User: The target is the tail assembly chaperone.

Target sequence: MSNKPWLKKKDERVINVMGAEITLKKISFGDSRNAIQQAFQVDPFTKKSTVDATLLGVLRALYQIKDWNLTDEEGNKLPITLDTFDNLLDEDFVSQIIKEVQEISDEVKAEEKK

Starting binder: NLLGDIEFTEENREFIKALIEAFEDFAKKNGEDPEEVIEALRQAKNINEFFDAFFEWFDEYGDADDLFDVFDVVIAKMKQ

A model of the two together, with the target as the first chain:
Amino acid sequence: MSNKPWLKKKDERVINVMGAEITLKKISFGDSRNAIQQAFQVDPFTKKSTVDATLLGVLRALYQIKDWNLTDEEGNKLPITLDTFDNLLDEDFVSQIIKEVQEISDEVKAEEKK
Amino acid sequence: NLLGDIEFTEENREFIKALIEAFEDFAKKNGEDPEEVIEALRQAKNINEFFDAFFEWFDEYGDADDLFDVFDVVIAKMKQ
Repeated sequence: MSNKPWLKKKDERVINVMGAEITLKKISFGDSRNAIQQAFQVDPFTKKSTVDATLLGVLRALYQIKDWNLTDEEGNKLPITLDTFDNLLDEDFVSQIIKEVQEISDEVKAEEKK
Repeated sequence: NLLGDIEFTEENREFIKALIEAFEDFAKKNGEDPEEVIEALRQAKNINEFFDAFFEWFDEYGDADDLFDVFDVVIAKMKQ
């Protein structure tokens, strides 16, 4: 059994991002499809299809977060949602979360391939 | 499935081409022969049929992270 409580079994990990404790989970296939569907857009004026890269990255990270200890100024736990990322959290902090969640995901994937 | 029936149009041809190319590159790098799936993707009449074939392959032979890796390549191709 690991003596590192922030590093659990391969399918669930806990990380620390700038003081915040974030519990991760493996993204489900359904969640990945939903993220892609939400990021897939048709511009209403040009009718051009695009993938919103920023939204896709945010959703990919969001769907790998199981739990966190983030709170507002009143001490209420912040919901794990796009609204929290877009409207409540500092932009640089959100970017760091997304980066570190993806780095751990890549590490876990590399371990599972062998 | 839940992607809706977005028709292939001239406006999204670039996206579809980029996705097929990214999938082909991914499959070949992983030692898979992509031709059956690529043919199904080319025959799709709308985006829903396209993604049905695409997601079924990843459900059997890939995983959710592989799916994102392919779309990262698509995004890069569309930004050039």

Expert: All structures and effects here are computed predictions, and none is confirmed by experiment.

User: What does V37A do in the binder's second helix?

Expert: Predicted binding is essentially unchanged. Neither valine nor alanine keeps a steady contact with the target, and the starting binder remains the template.

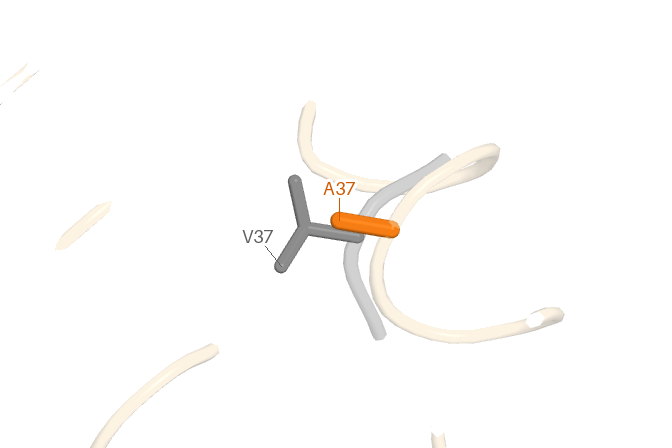
V37A, with the old side chain gray and the new one orange; target residues, blue in these close-ups, are too distant to appear. Each close-up shows one of several predicted models, with close polar atoms joined by dashes; the discussion ignores those that don't recur across predictions.

User: What about F15Y with I75K?

Expert: Predicted binding is weaker, so both are dropped. In the template, F15 packs against the target's F40 and V51, and I75 against its V51 and A53. The new design has no reliable pose. A hydroxyl or a charge may suit these nonpolar contacts poorly, but either substitution could be responsible.

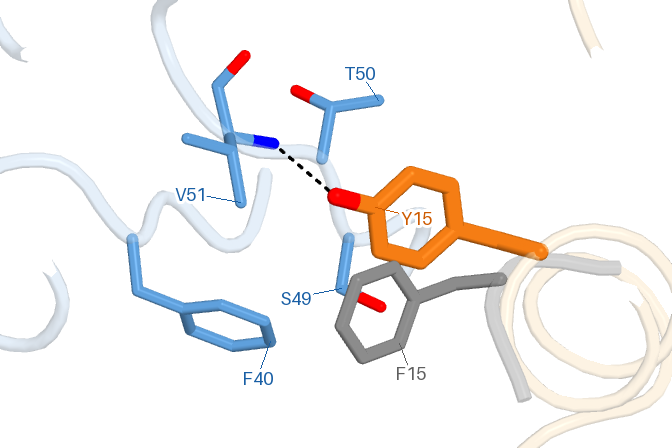
F15Y beside the target's F40, S49 and V51.

User: And E11G with A64P?

Expert: The predicted effect is positive, and this becomes the template. Position 11 gives up its packing on the target's K47 and K48. In helix 4, A64 only grazes the target, whereas P64 packs on its I27, S28 and F29 and makes a backbone hydrogen bond to S32. Proline's rigid ring plausibly fits well there, though glycine may also contribute.

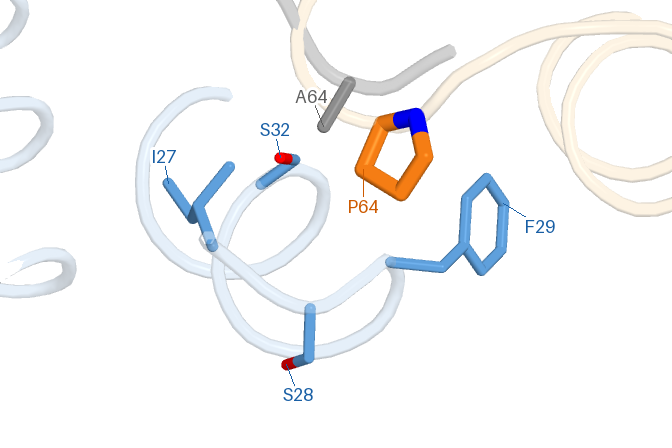
A64P with the target's I27, S28, F29 and S32.

User: How do K28R and D72F fare?

Expert: They give stronger predicted binding and join the template. Position 28 has no steady target contact either way. Position 72 trades a salt bridge to the target's R60 for packing on A53 and L56, while the binder's D65 gains a backbone hydrogen bond to R60. Covering that hydrophobic patch is the likelier cause, though the pair is not separated.

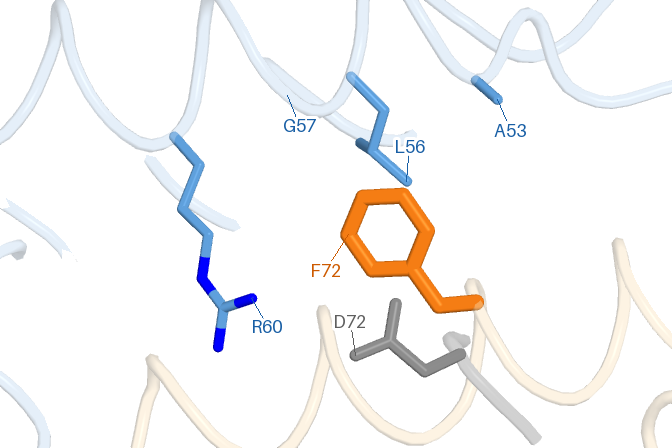
D72F near the target's A53, L56 and R60.

User: What happens with F58Y in helix 3?

Expert: The predicted effect is negative, so F58 stays. Both rings pack on the target's F29. The binder's D65 gains a hydrogen bond to the target's S105, but P64 loses its bond to S32, hinting that the added hydroxyl disturbs the nearby fit.

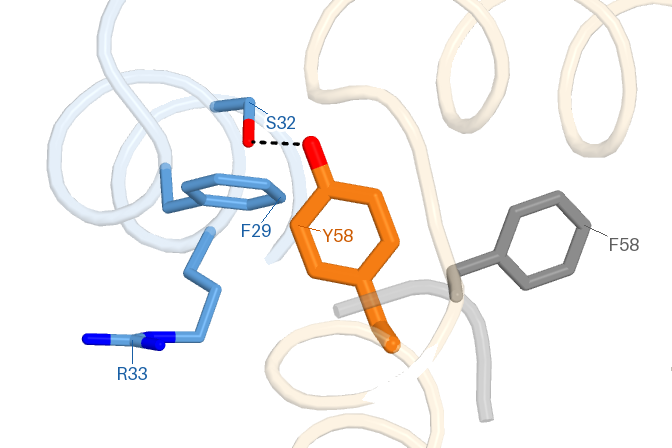
F58Y beside the target's F29, S32 and R33.

User: What about D63L with D65Q?

Expert: Predicted binding is much weaker, and the template stands. The binder's loop residue D63 lies near the target's like-charged E112, while D65 forms salt bridges with its R60 and K109. No dependable pose emerges with both replaced. Neutral glutamine cannot keep those bridges, a plausible cause, although the exposed loop may also tolerate leucine poorly.

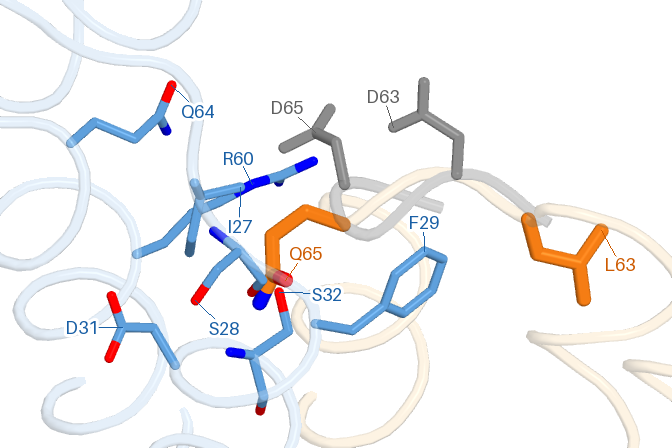
D65Q and D63L laid onto the earlier pose, near the target's F29, S32 and R60.

User: What does L67A do?

Expert: It leaves predicted binding about level and is not kept. L67 packs on the target's F29, S32 and I36, whereas alanine only brushes the latter two. New packing by the binder's F68 on I36 and F51 on Q37 may compensate.

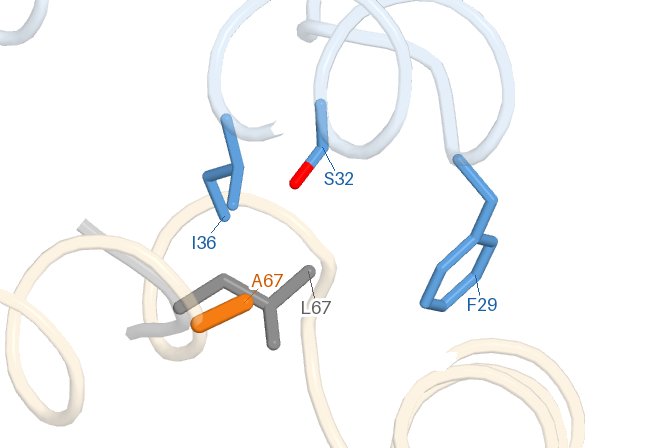
L67A facing the target's F29, S32 and I36.

User: And F15V with D69N?

Expert: Together they weaken predicted binding and are discarded. The smaller V15 still meets the target's F40 and S49 but no longer reaches V51. N69 replaces salt bridges to the target's R60 and K109 with a hydrogen bond to R60, and the binder's D65 also loses its bridge to K109. Reduced packing, lost charge or both could explain it.

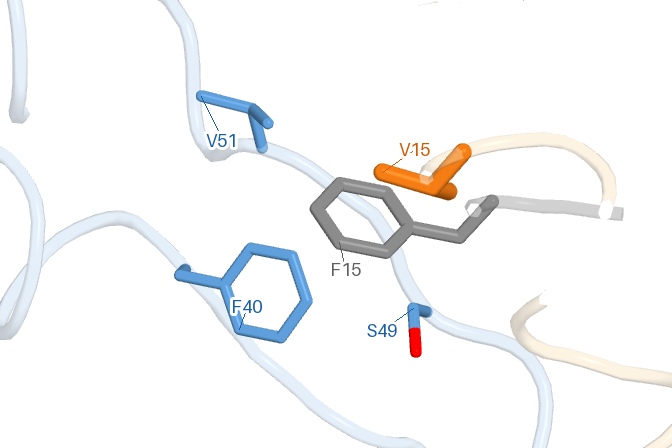
F15V with the target's F40, S49 and V51.

User: How about E14D with D59E?

Expert: Predicted binding is stronger, and both carry forward. Position 14 loses only a glancing contact with the target's K48. D59 hardly reaches the target's F29, but E59 packs on it and forms a salt bridge with R33. The extra methylene probably brings the same charge within reach of a partner.

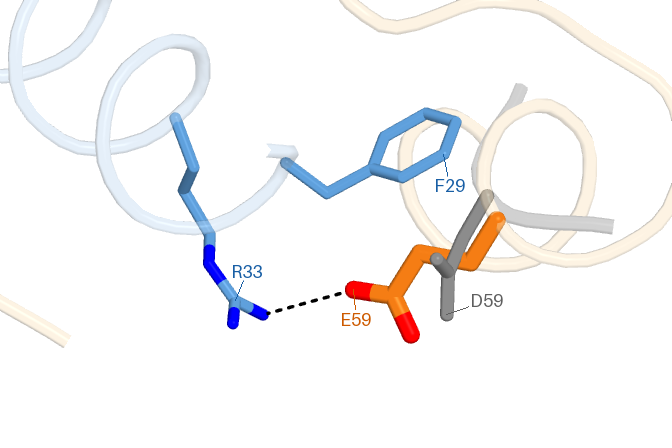
D59E beside the target's F29 and R33.

User: What comes of F50V with D63S?

Expert: The pair has a positive predicted effect and enters the template. Neither residue at 50 steadily contacts the target. S63 just grazes the target's F29, giving up aspartate's salt bridge to K26 but also its closeness to E112. Relieved repulsion may help, as may the binder's N12 bonding to S49 and F51 packing on Q37. Neither substitution can take sole credit.

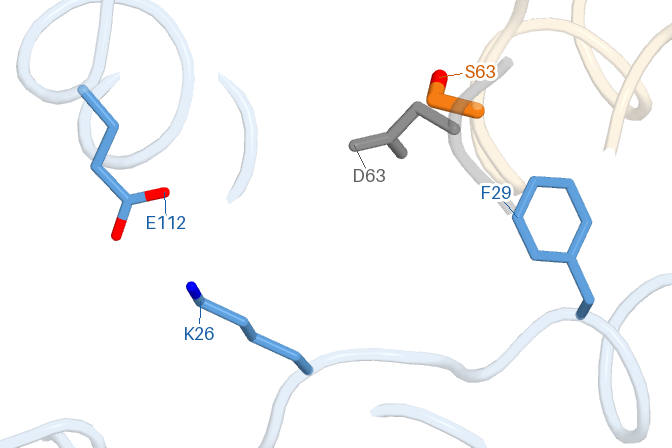
D63S with the target's K26, F29 and E112.

User: What about L3F with F71N?

Expert: The predicted effect is strongly negative, so neither is kept. L3 has no steady target contact, while F71 packs on the target's I36 and V51. The design yields no trustworthy pose. A small polar amide would cover those hydrophobic residues poorly, making F71N the likelier cause.

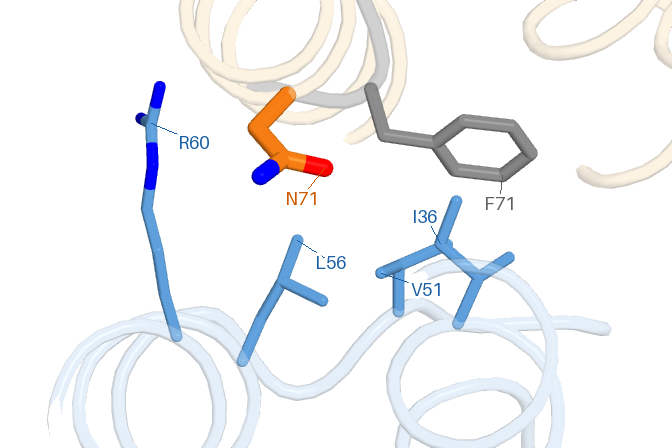
F71N laid onto the earlier pose, near the target's I36 and V51.

User: And F68I?

Expert: Predicted binding is stronger, making this the template. Isoleucine keeps the ring's contacts with the target's S32, L56 and R60 but loses I27 and A35. Meanwhile, the binder's F51 gains packing on I36, F72 on A53, and P64 regains its hydrogen bond to S32. The smaller side chain may let its neighbors settle closer.

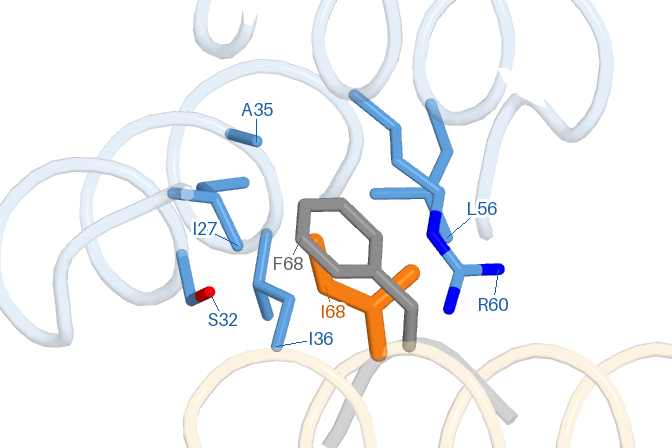
F68I among the target's I27, S32, A35, L56 and R60.

User: What do F55N and F71H do?

Expert: They make predicted binding far weaker and are dropped. F55 packs on the target's R33, I36 and Q37, and F71 on its I36 and V51. With both more polar, no reliable pose is found. This again suggests that I36 needs hydrophobic cover, though neither position is isolated.

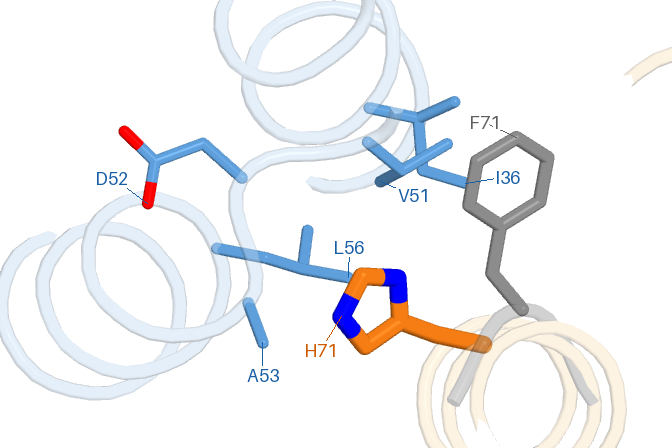
F71H laid onto the earlier pose, near the target's I36, V51 and L56.

User: How about L3I with E32K?

Expert: The predicted effect is neutral, so the template holds. Neither position steadily touches the target before or after. The binder's D66 loses its salt bridge to the target's K109 at no evident cost.

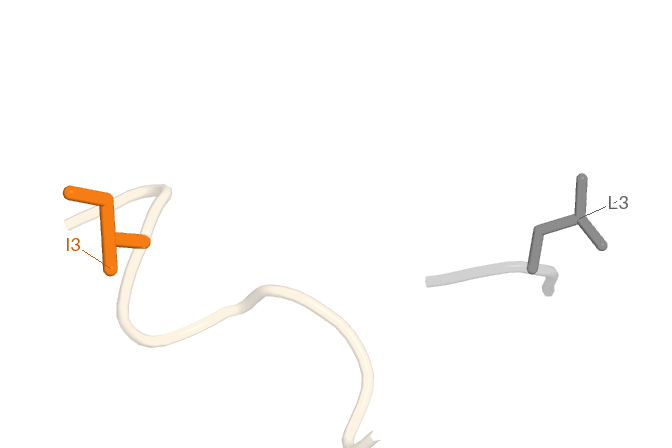
L3I, with the old binder laid onto the new pose and no target residue close enough to draw.

User: What about V37A with F51M?

Expert: Predicted binding stays about the same, and neither is adopted. Position 37 still lacks steady target contact. F51 packs on the target's I36, Q37 and F40, whereas methionine packs on R33 and I36. The binder's D52 takes over the R33 salt bridge from E59, and N48 bonds to Q37, so gains and losses seem to balance.

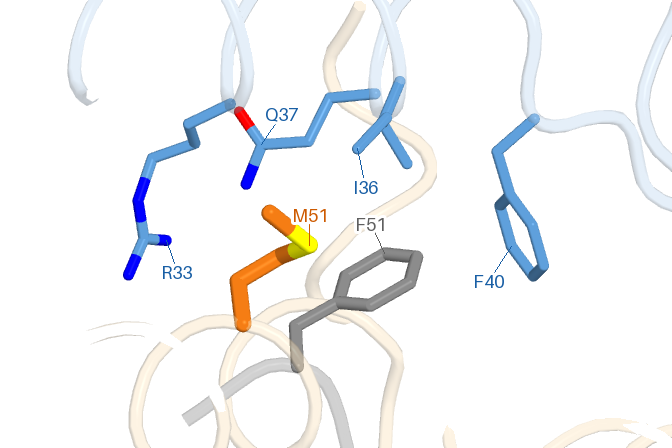
F51M with the target's R33, I36, Q37 and F40.

User: And N12H with K79N?

Expert: There is no clear change in predicted binding, and the template is retained. H12 loses asparagine's hydrogen bond to the target's S49 and only skims the surface, perhaps offset by the binder's T9 packing on K47. Position 79 has no steady contact either way.

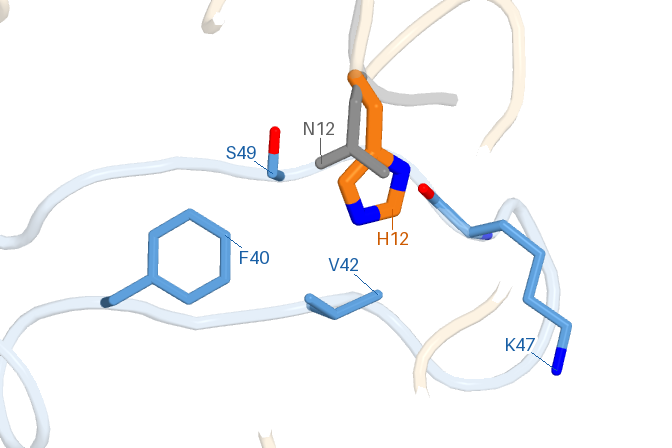
N12H near the target's F40, V42, K47 and S49.

User: What does L41M do?

Expert: Its predicted effect is negligible, so L41 stays. Neither side chain steadily contacts the target. The binder's F51 loses packing on the target's I36 and Q37, and the contacts do not explain why this costs so little.

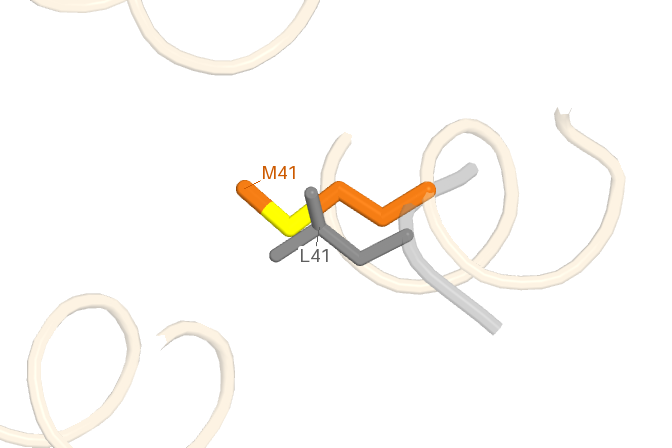
L41M, with no target residue close enough to draw.

User: Which design is best overall?

Expert: The template reached with F68I, which also carries E11G, E14D, K28R, F50V, D59E, D63S, A64P and D72F. Its predicted binding is far stronger than the starting binder's, and its interface is modelled with confidence.

Final binder: NLLGDIEFTEGNRDFIKALIEAFEDFARKNGEDPEEVIEALRQAKNINEVFDAFFEWFEEYGSPDDLIDVFFVVIAKMKQ

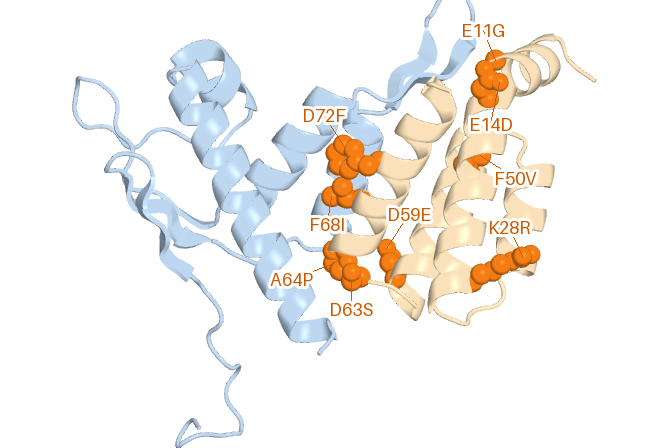
The final complex, with the target pale blue, the binder pale orange and the substituted side chains as orange spheres.

User: What does this target want from a binder?

Expert: The predictions favor hydrophobic cover for the target's I36, F40, V51, A53 and L56, supplied by phenylalanines at binder positions 15, 55, 71 and 72 and isoleucines at 47, 68 and 75. Bigger is not always better: 68 prefers isoleucine to phenylalanine, 67 tolerates alanine and 51 accepts methionine.

Around that patch, they favor acidic residues at binder positions 65 and 69 for the target's R60 and K109, and glutamate at 59 for its R33. Near the target's F29, the favored design has proline at 64 and a small, neutral serine at 63.

They argue against tyrosine at 58 and, on evidence from paired substitutions, against shrinking F15, making 15, 55, 71 or 75 more polar, or removing the charge at 65 or 69.